The target was maestro heat-like repeat-containing protein family member 7, isoform X1, from the emu (Dromaius novaehollandiae), possibly just one domain of it. Its site was a largely helical surface with adjoining loops, mixing charged and hydrophobic side chains, and the binder was a nanobody.

Target sequence: MLGTKDQQLQKQVRSSLLPLLFHMEDESCSVRQASREALLRAANFLKWKQLRQLVETAQTWRIGECLLVRARRAEEYLHQSLTYLESPQESLREAAVRFTGLVGQHLRGRSKEKLEDICTALQGLQEDSSPSVCCLATQTILLLRAPGKMTPSPGTTEGLCYRLRRAWERWHCPLRGDCVCCWSSAAS

Starting nanobody: DVQLVESGGGLVQPGGSLRLSCAASGFTVSTAQMGWFRQAPGKEREFIGAITGKRGYTFYAISEKGRFTISRDNSKNTLYLQMNSLRPEDTAVYYCAKARSGGYYPDESFFYWGQGTLVTVSS

The predicted pose of the binder on its target:
Amino acid sequence: MLGTKDQQLQKQVRSSLLPLLFHMEDESCSVRQASREALLRAANFLKWKQLRQLVETAQTWRIGECLLVRARRAEEYLHQSLTYLESPQESLREAAVRFTGLVGQHLRGRSKEKLEDICTALQGLQEDSSPSVCCLATQTILLLRAPGKMTPSPGTTEGLCYRLRRAWERWHCPLRGDCVCCWSSAAS
Amino acid sequence: DVQLVESGGGLVQPGGSLRLSCAASGFTVSTAQMGWFRQAPGKEREFIGAITGKRGYTFYAISEKGRFTISRDNSKNTLYLQMNSLRPEDTAVYYCAKARSGGYYPDESFFYWGQGTLVTVSS
């Protein structure tokens, strides 16, 4: 018979999943390796085969999608992710922007209030010192506010990179190597 | 167009070393998430390790205990797999793989694959 203590432990383990995922992008090698090992142990404890497989191959985007399969925790994950948007580490801010975008996609059509909260938080990162964070935040806002579905194209060729092409044409990044913040180059 | 061409495979004695190369074209290896996999006859494809894109962080299969090292040479646009202390059970076709690029909808599944290079470890 599962006791209340076992349920509390499972909740604590589940609450650690997203921070551990973010720290797989930590600047410290020892933190990255420890975070991945802890995430593997958490997946094993939860008997979550898909999560374990994705962690083993370091597919961080797919891990994020996997965590959101059970929508009940989306609000907790959003809170955790918003905290990491202010991390001093560029790599963690990038990871948080990507995951916040996943939450926003999940919330489309369910909560306009929370979707706008996400977009407002990301707007602050459009002035980030990192060109990568700035571009990711801008792209994320545009995708979350785009009319219709996240995959609007029905056709194969015309719809294939519709969102990427639209972002490319809109921002006109003049320095392609570093993905300079596009707001200064939007004169087209 | 993304292309990956593995080379450096061959016959090697147990205990030996071998370095595999993956020459890439159509993208820059320094910003791509890439990995190495292998497949022995009649077995499922097995993950060996991966290197993250712009930051170059490496992650290895849990079962590998430091015998393999992933590196890249950006001037040659090439990914490497250094294999040491080779054993007969390392005999397999080795594949280089690239995840989809880091656009906003990254499919971080390893999507592009080379044709493979055969490594045989036998006395």

All structures and binding effects here were model predictions, and experiments might show something different. Residues were numbered sequentially along each chain, not by an antibody scheme.

In the starting complex, CDR2 residues K54 and R55 formed salt bridges with target E94 and E90, respectively, while binder F59 lay against target M24, R32, R36 and A58. CDR3 met target T60, W61 and R62, and CDR1 and the framework added contacts nearby. Each step altered the best design so far, called the parent, and was judged against it.

The first step, E108D in CDR3, was computed to be favorable. The glutamate had rested on target W61 and hydrogen-bonded to T60 and to the backbone of T60 and W61. In a shifted pose, aspartate bonded to the backbone of target T60, W61 and R62 and lay against Q59 and W61. Backbone amides at the start of a helix often welcome a carboxylate, and the shorter side chain probably placed it better. This variant became the parent.

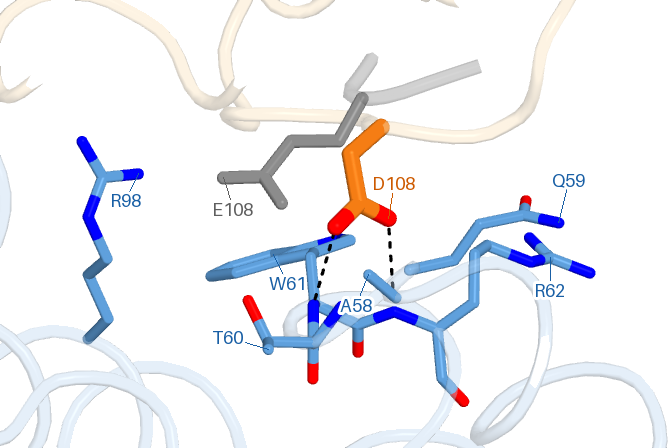
E108D, with the old side chain in gray, the new in orange, and target residues including Q59, T60, W61 and R62 in blue. Only one of the repeated predictions is pictured each time, with dashes for its possible hydrogen bonds; a bond that most other predictions lack is treated as absent in the text.

With R100S/D108E, computed binding went down sharply. Binder R100 had no steady partner, and serine only grazed target R165. The pose moved, the restored glutamate merely brushed target R62, and binder Y105 and P106 lost packing contacts. Giving up the aspartate probably contributed, but the effect of R100S was not isolated. The parent was kept.

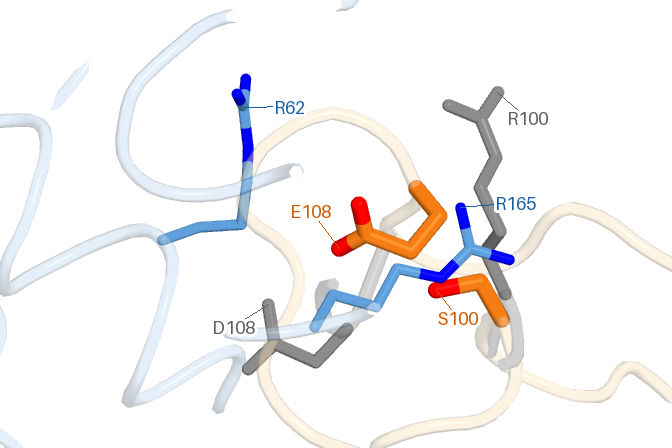
R100S/D108E near target R62 and R165, with the old binder laid onto the new pose.

P106N in CDR3 was disfavored by the calculation and was dropped. Proline had sat against target W61 and R98, whereas asparagine only skimmed W61, T157 and E158 in an altered pose. A hydrogen bond gained between binder S109 and target R62 did not make up the difference. The proline ring may have supplied both nonpolar surface and loop rigidity.

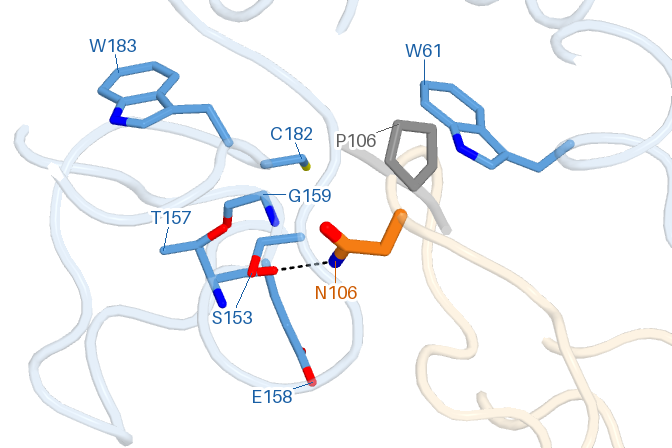
P106N with target W61, T157 and E158.

The CDR3 substitution G103Y was predicted to be severely damaging. Glycine had made glancing contact with target T157, S185 and A186, and the tyrosine variant could not be placed reliably. A large ring may not have fitted there, so the parent stood.

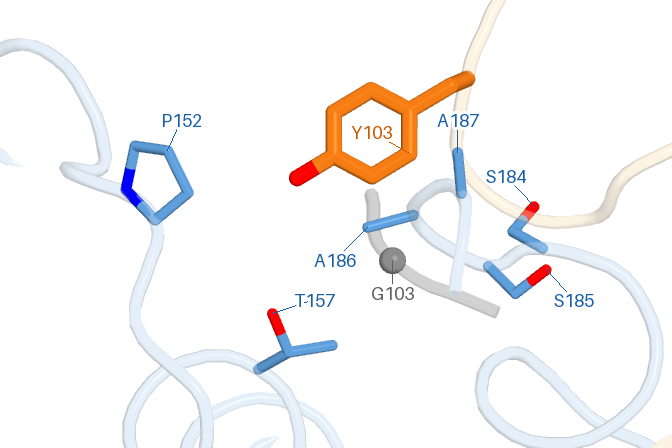
G103Y laid onto the parent's pose, near target T157, S185 and A186.

In CDR2, F59S was computed to be highly unfavorable and was discarded. Phenylalanine had nestled among target M24, R32, R36 and A58, and no dependable pose emerged with serine. Methionine, alanine and the stems of arginines offer nonpolar surface, which a small polar residue would probably leave uncovered.

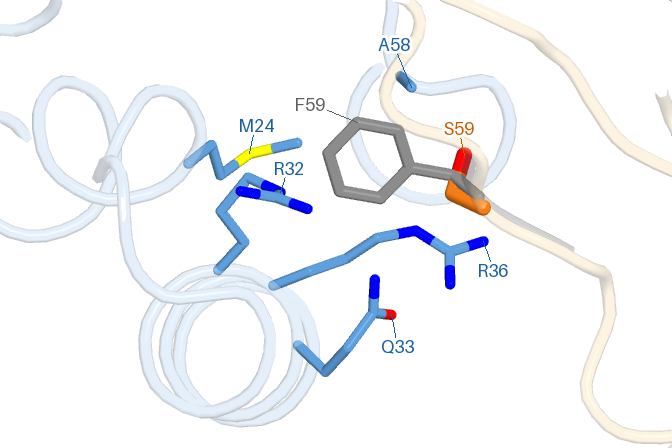
F59S laid onto the parent's pose, among target M24, R32, R36 and A58.

The next step, Y57K/Y105S, sent computed binding far down. Binder Y57 had leaned on target E25 and R32, while binder Y105 had contacted target W61 and hydrogen-bonded to target Q105. The variant's placement was uncertain, and neither substitution could be blamed alone. Neither was kept.

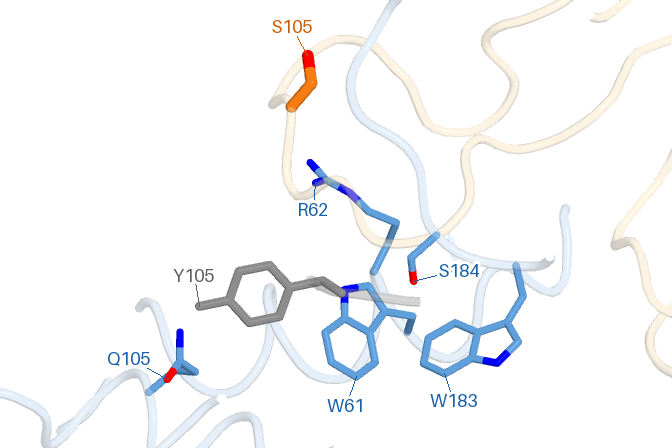
Y105S from the Y57K/Y105S variant, laid onto the parent's pose near target W61, R62 and Q105.

D107Y in CDR3 was strongly disfavored by the calculation and was set aside. The aspartate had only brushed target W61 and R62, and the variant had no trustworthy pose. Such light contacts did not explain so large a loss, although the aspartate's charge may have suited the nearby arginine.

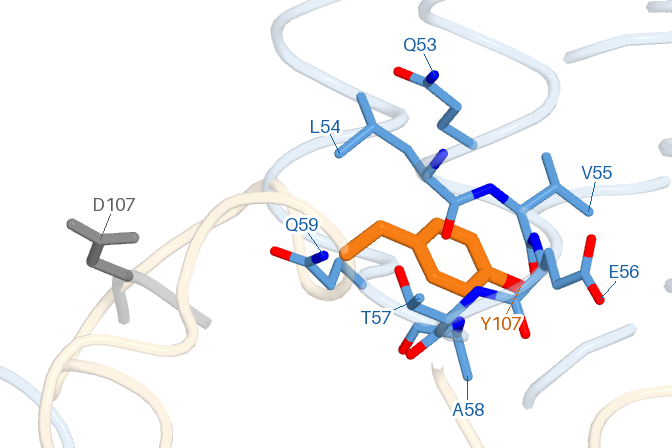
D107Y laid onto the parent's pose, beside target Q53 through Q59.

For S101F, also in CDR3, computed binding went down, and the parent stayed. Serine had lacked a stable target contact, and phenylalanine found target Y162 and R165. However, the pose shifted and binder Y105 lost its packing against target Q105. The new contact may have come at the expense of the overall fit.

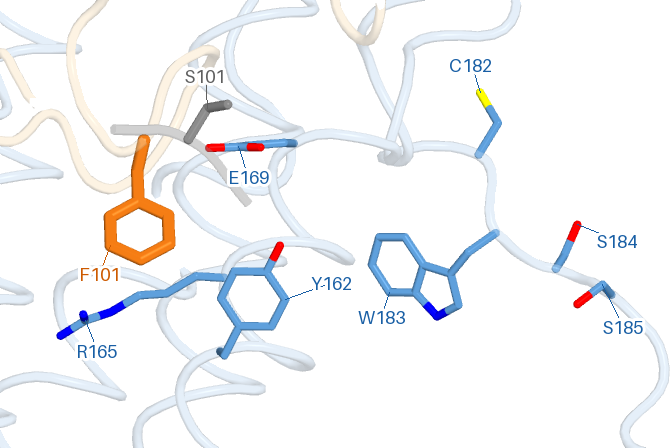
S101F with target Y162, R165 and E169.

Y105H/S109H was predicted to be very damaging and was not carried forward. Binder position 105 exchanged target W61 and Q105 for a backbone hydrogen bond to R62, while position 109 moved from target R62 to L54. Binder T31, R100 and Y104 gained contacts in the new pose, but P106 lost target R98, and D108 lost target Q59 and the T60 backbone. Disturbance around D108 was a plausible cause, though it could not be assigned to either histidine.

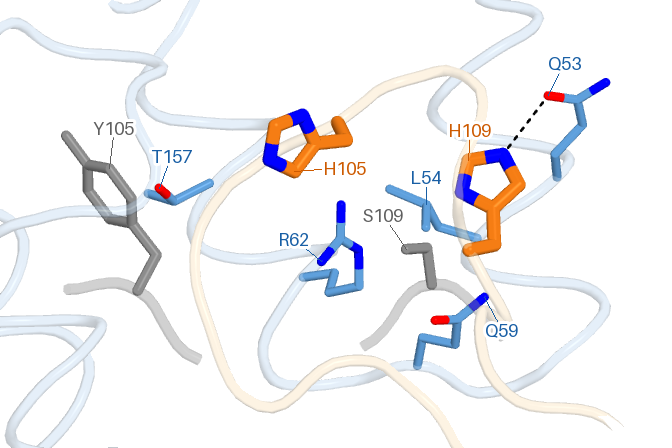
Y105H/S109H near target L54, Q59 and R62, with the old binder laid onto the new pose.

D108Y was computed to be strongly unfavorable, so aspartate remained. Its hydrogen bonds to the backbone of target T60, W61 and R62 vanished, and in the shifted complex tyrosine only grazed Q59, W61, R62 and E65. This supported the idea that the spot suited a compact hydrogen-bond acceptor.

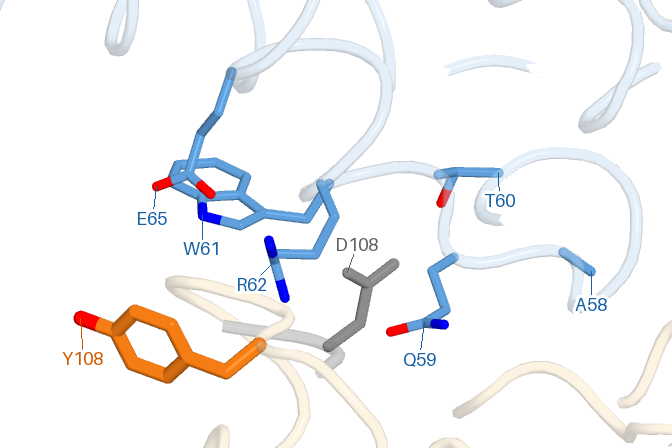
D108Y with target Q59, T60, W61, R62 and E65.

Back in CDR2, F59R brought computed binding steeply down and was rejected. No reliable pose replaced the ring's packing against target M24, R32, R36 and A58. Arginine would put positive charge beside target arginines, and together with F59S the result suggested a need for hydrophobic bulk.

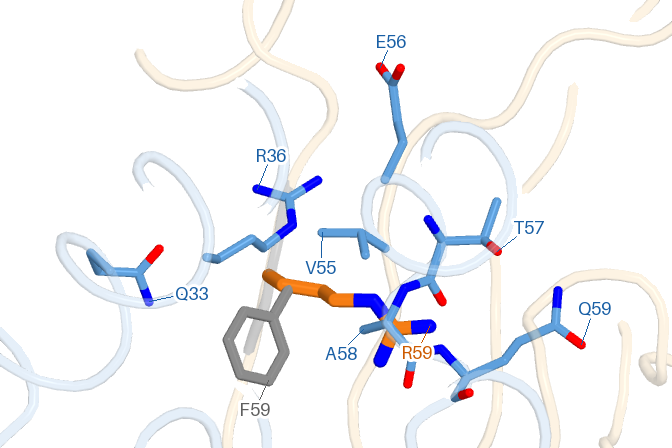
F59R laid onto the parent's pose, near target Q33, R36 and A58.

D107F was predicted to be heavily damaging, leaving the parent unchanged. As with tyrosine, the variant could not be positioned with confidence, and the aspartate's faint contacts with target W61 and R62 explained little. Both aromatics fared badly, which pointed to ring bulk or the lost carboxylate, perhaps acting through loop shape.

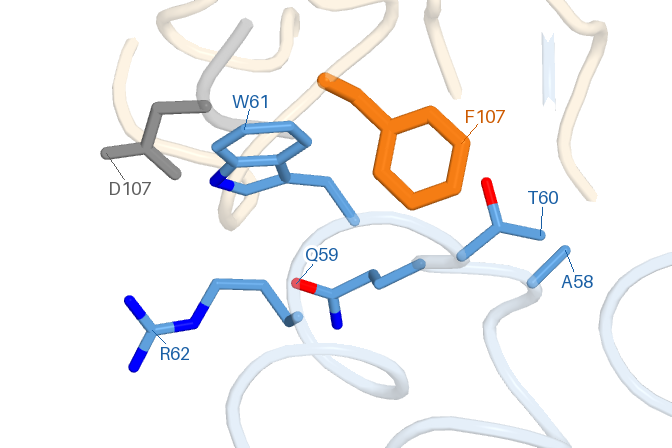
D107F laid onto the parent's pose, beside target A58 through R62.

Y105I was predicted to be tolerated, with computed binding about unchanged. The pose shifted, and isoleucine made no lasting contact in place of those between tyrosine and target W61 and Q105. Those interactions therefore seemed dispensable. With no clear gain, the parent kept Y105.

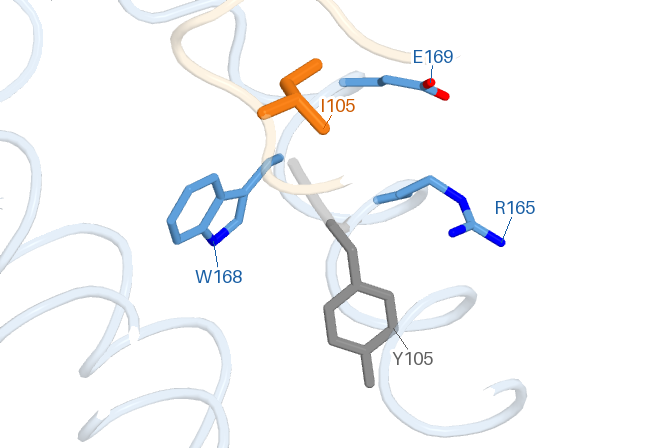
Y105I near target R165, W168 and E169, with the old binder laid onto the new pose.

The CDR2 substitution R55I was greatly disfavored by the calculation and was not adopted. In the parent, arginine had formed salt bridges with target E90 and E94 and rested on S91. The variant's pose was uncertain, but an uncharged branched side chain presumably could not complement this acidic patch.

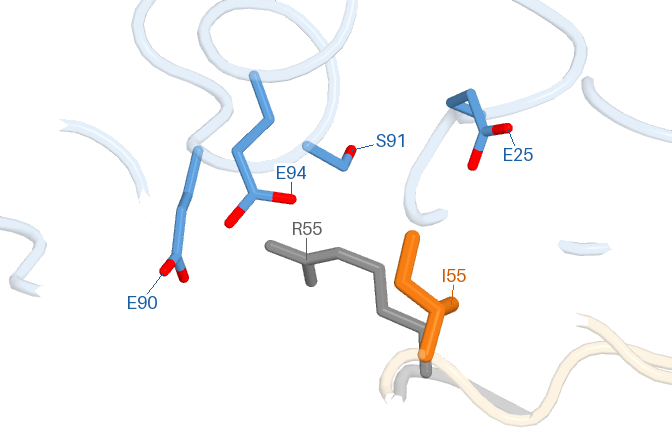
R55I laid onto the parent's pose, near target E90, S91 and E94.

Y57N/G103S was predicted to be advantageous and became the parent. Where binder Y57 had lain against target E25 and R32, asparagine both contacted R32 and hydrogen-bonded to it. Binder S103 lightly touched target T157, C181, W183, S184 and S185, much the region glycine had skirted. The pose moved, separating binder Y105 from target W61 and Q105, and binder P106 from target R98. An amide oxygen pairs well with arginine, and serine may have fitted where tyrosine had not, but neither substitution was tested alone.

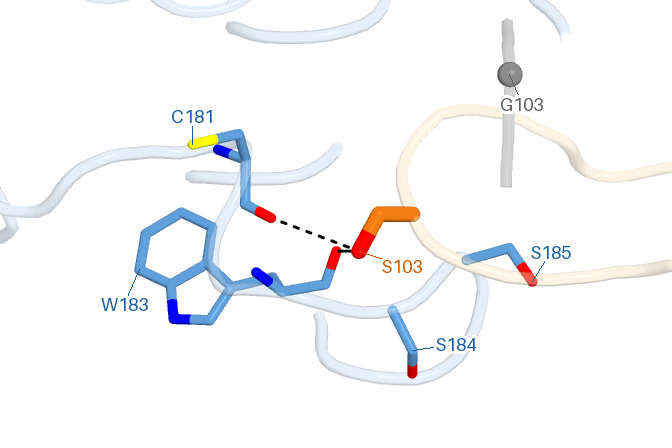
G103S from the Y57N/G103S variant near target C181, W183, S184 and S185, with the old binder laid onto the new pose.

The best design overall carried Y57N/G103S/E108D. Its computed binding was far better than that of the starting nanobody, and its interface was predicted with confidence.

Final sequence: DVQLVESGGGLVQPGGSLRLSCAASGFTVSTAQMGWFRQAPGKEREFIGAITGKRGNTFYAISEKGRFTISRDNSKNTLYLQMNSLRPEDTAVYYCAKARSGSYYPDDSFFYWGQGTLVTVSS

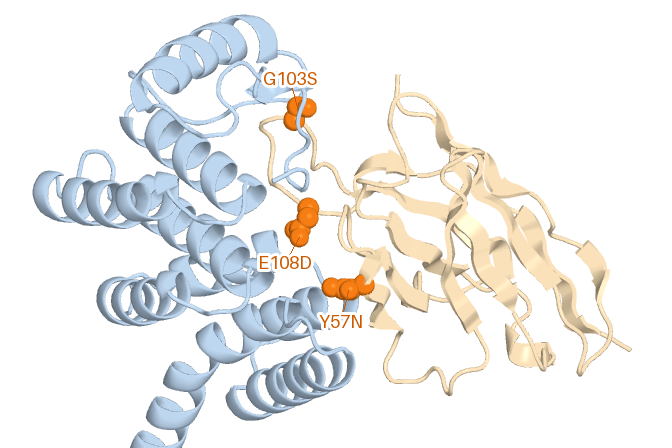
The whole final complex, with the target in pale blue, the binder in pale orange and the side chains changed by Y57N/G103S/E108D as orange spheres.

Taken together, the predictions favored a binder anchored through both CDR2 and CDR3. In CDR2, that meant a hydrophobic ring at position 59 against target M24, R32, R36 and A58, and arginine at 55 facing the acidic patch around target E94. In CDR3, it meant a short carboxylate at 108 for the backbone of target T60 through R62, proline at 106 against target W61, and aspartate at 107 despite its sparse contacts. Asparagine at 57, bonded to target R32, and a small serine at 103 were favored as a pair, while position 105 tolerated isoleucine. The calculations disfavored aromatic substitutions at binder positions 101, 103, 107 and 108, a small polar or positive residue at 59, and changes that gained new contacts while loosening the hold of D108.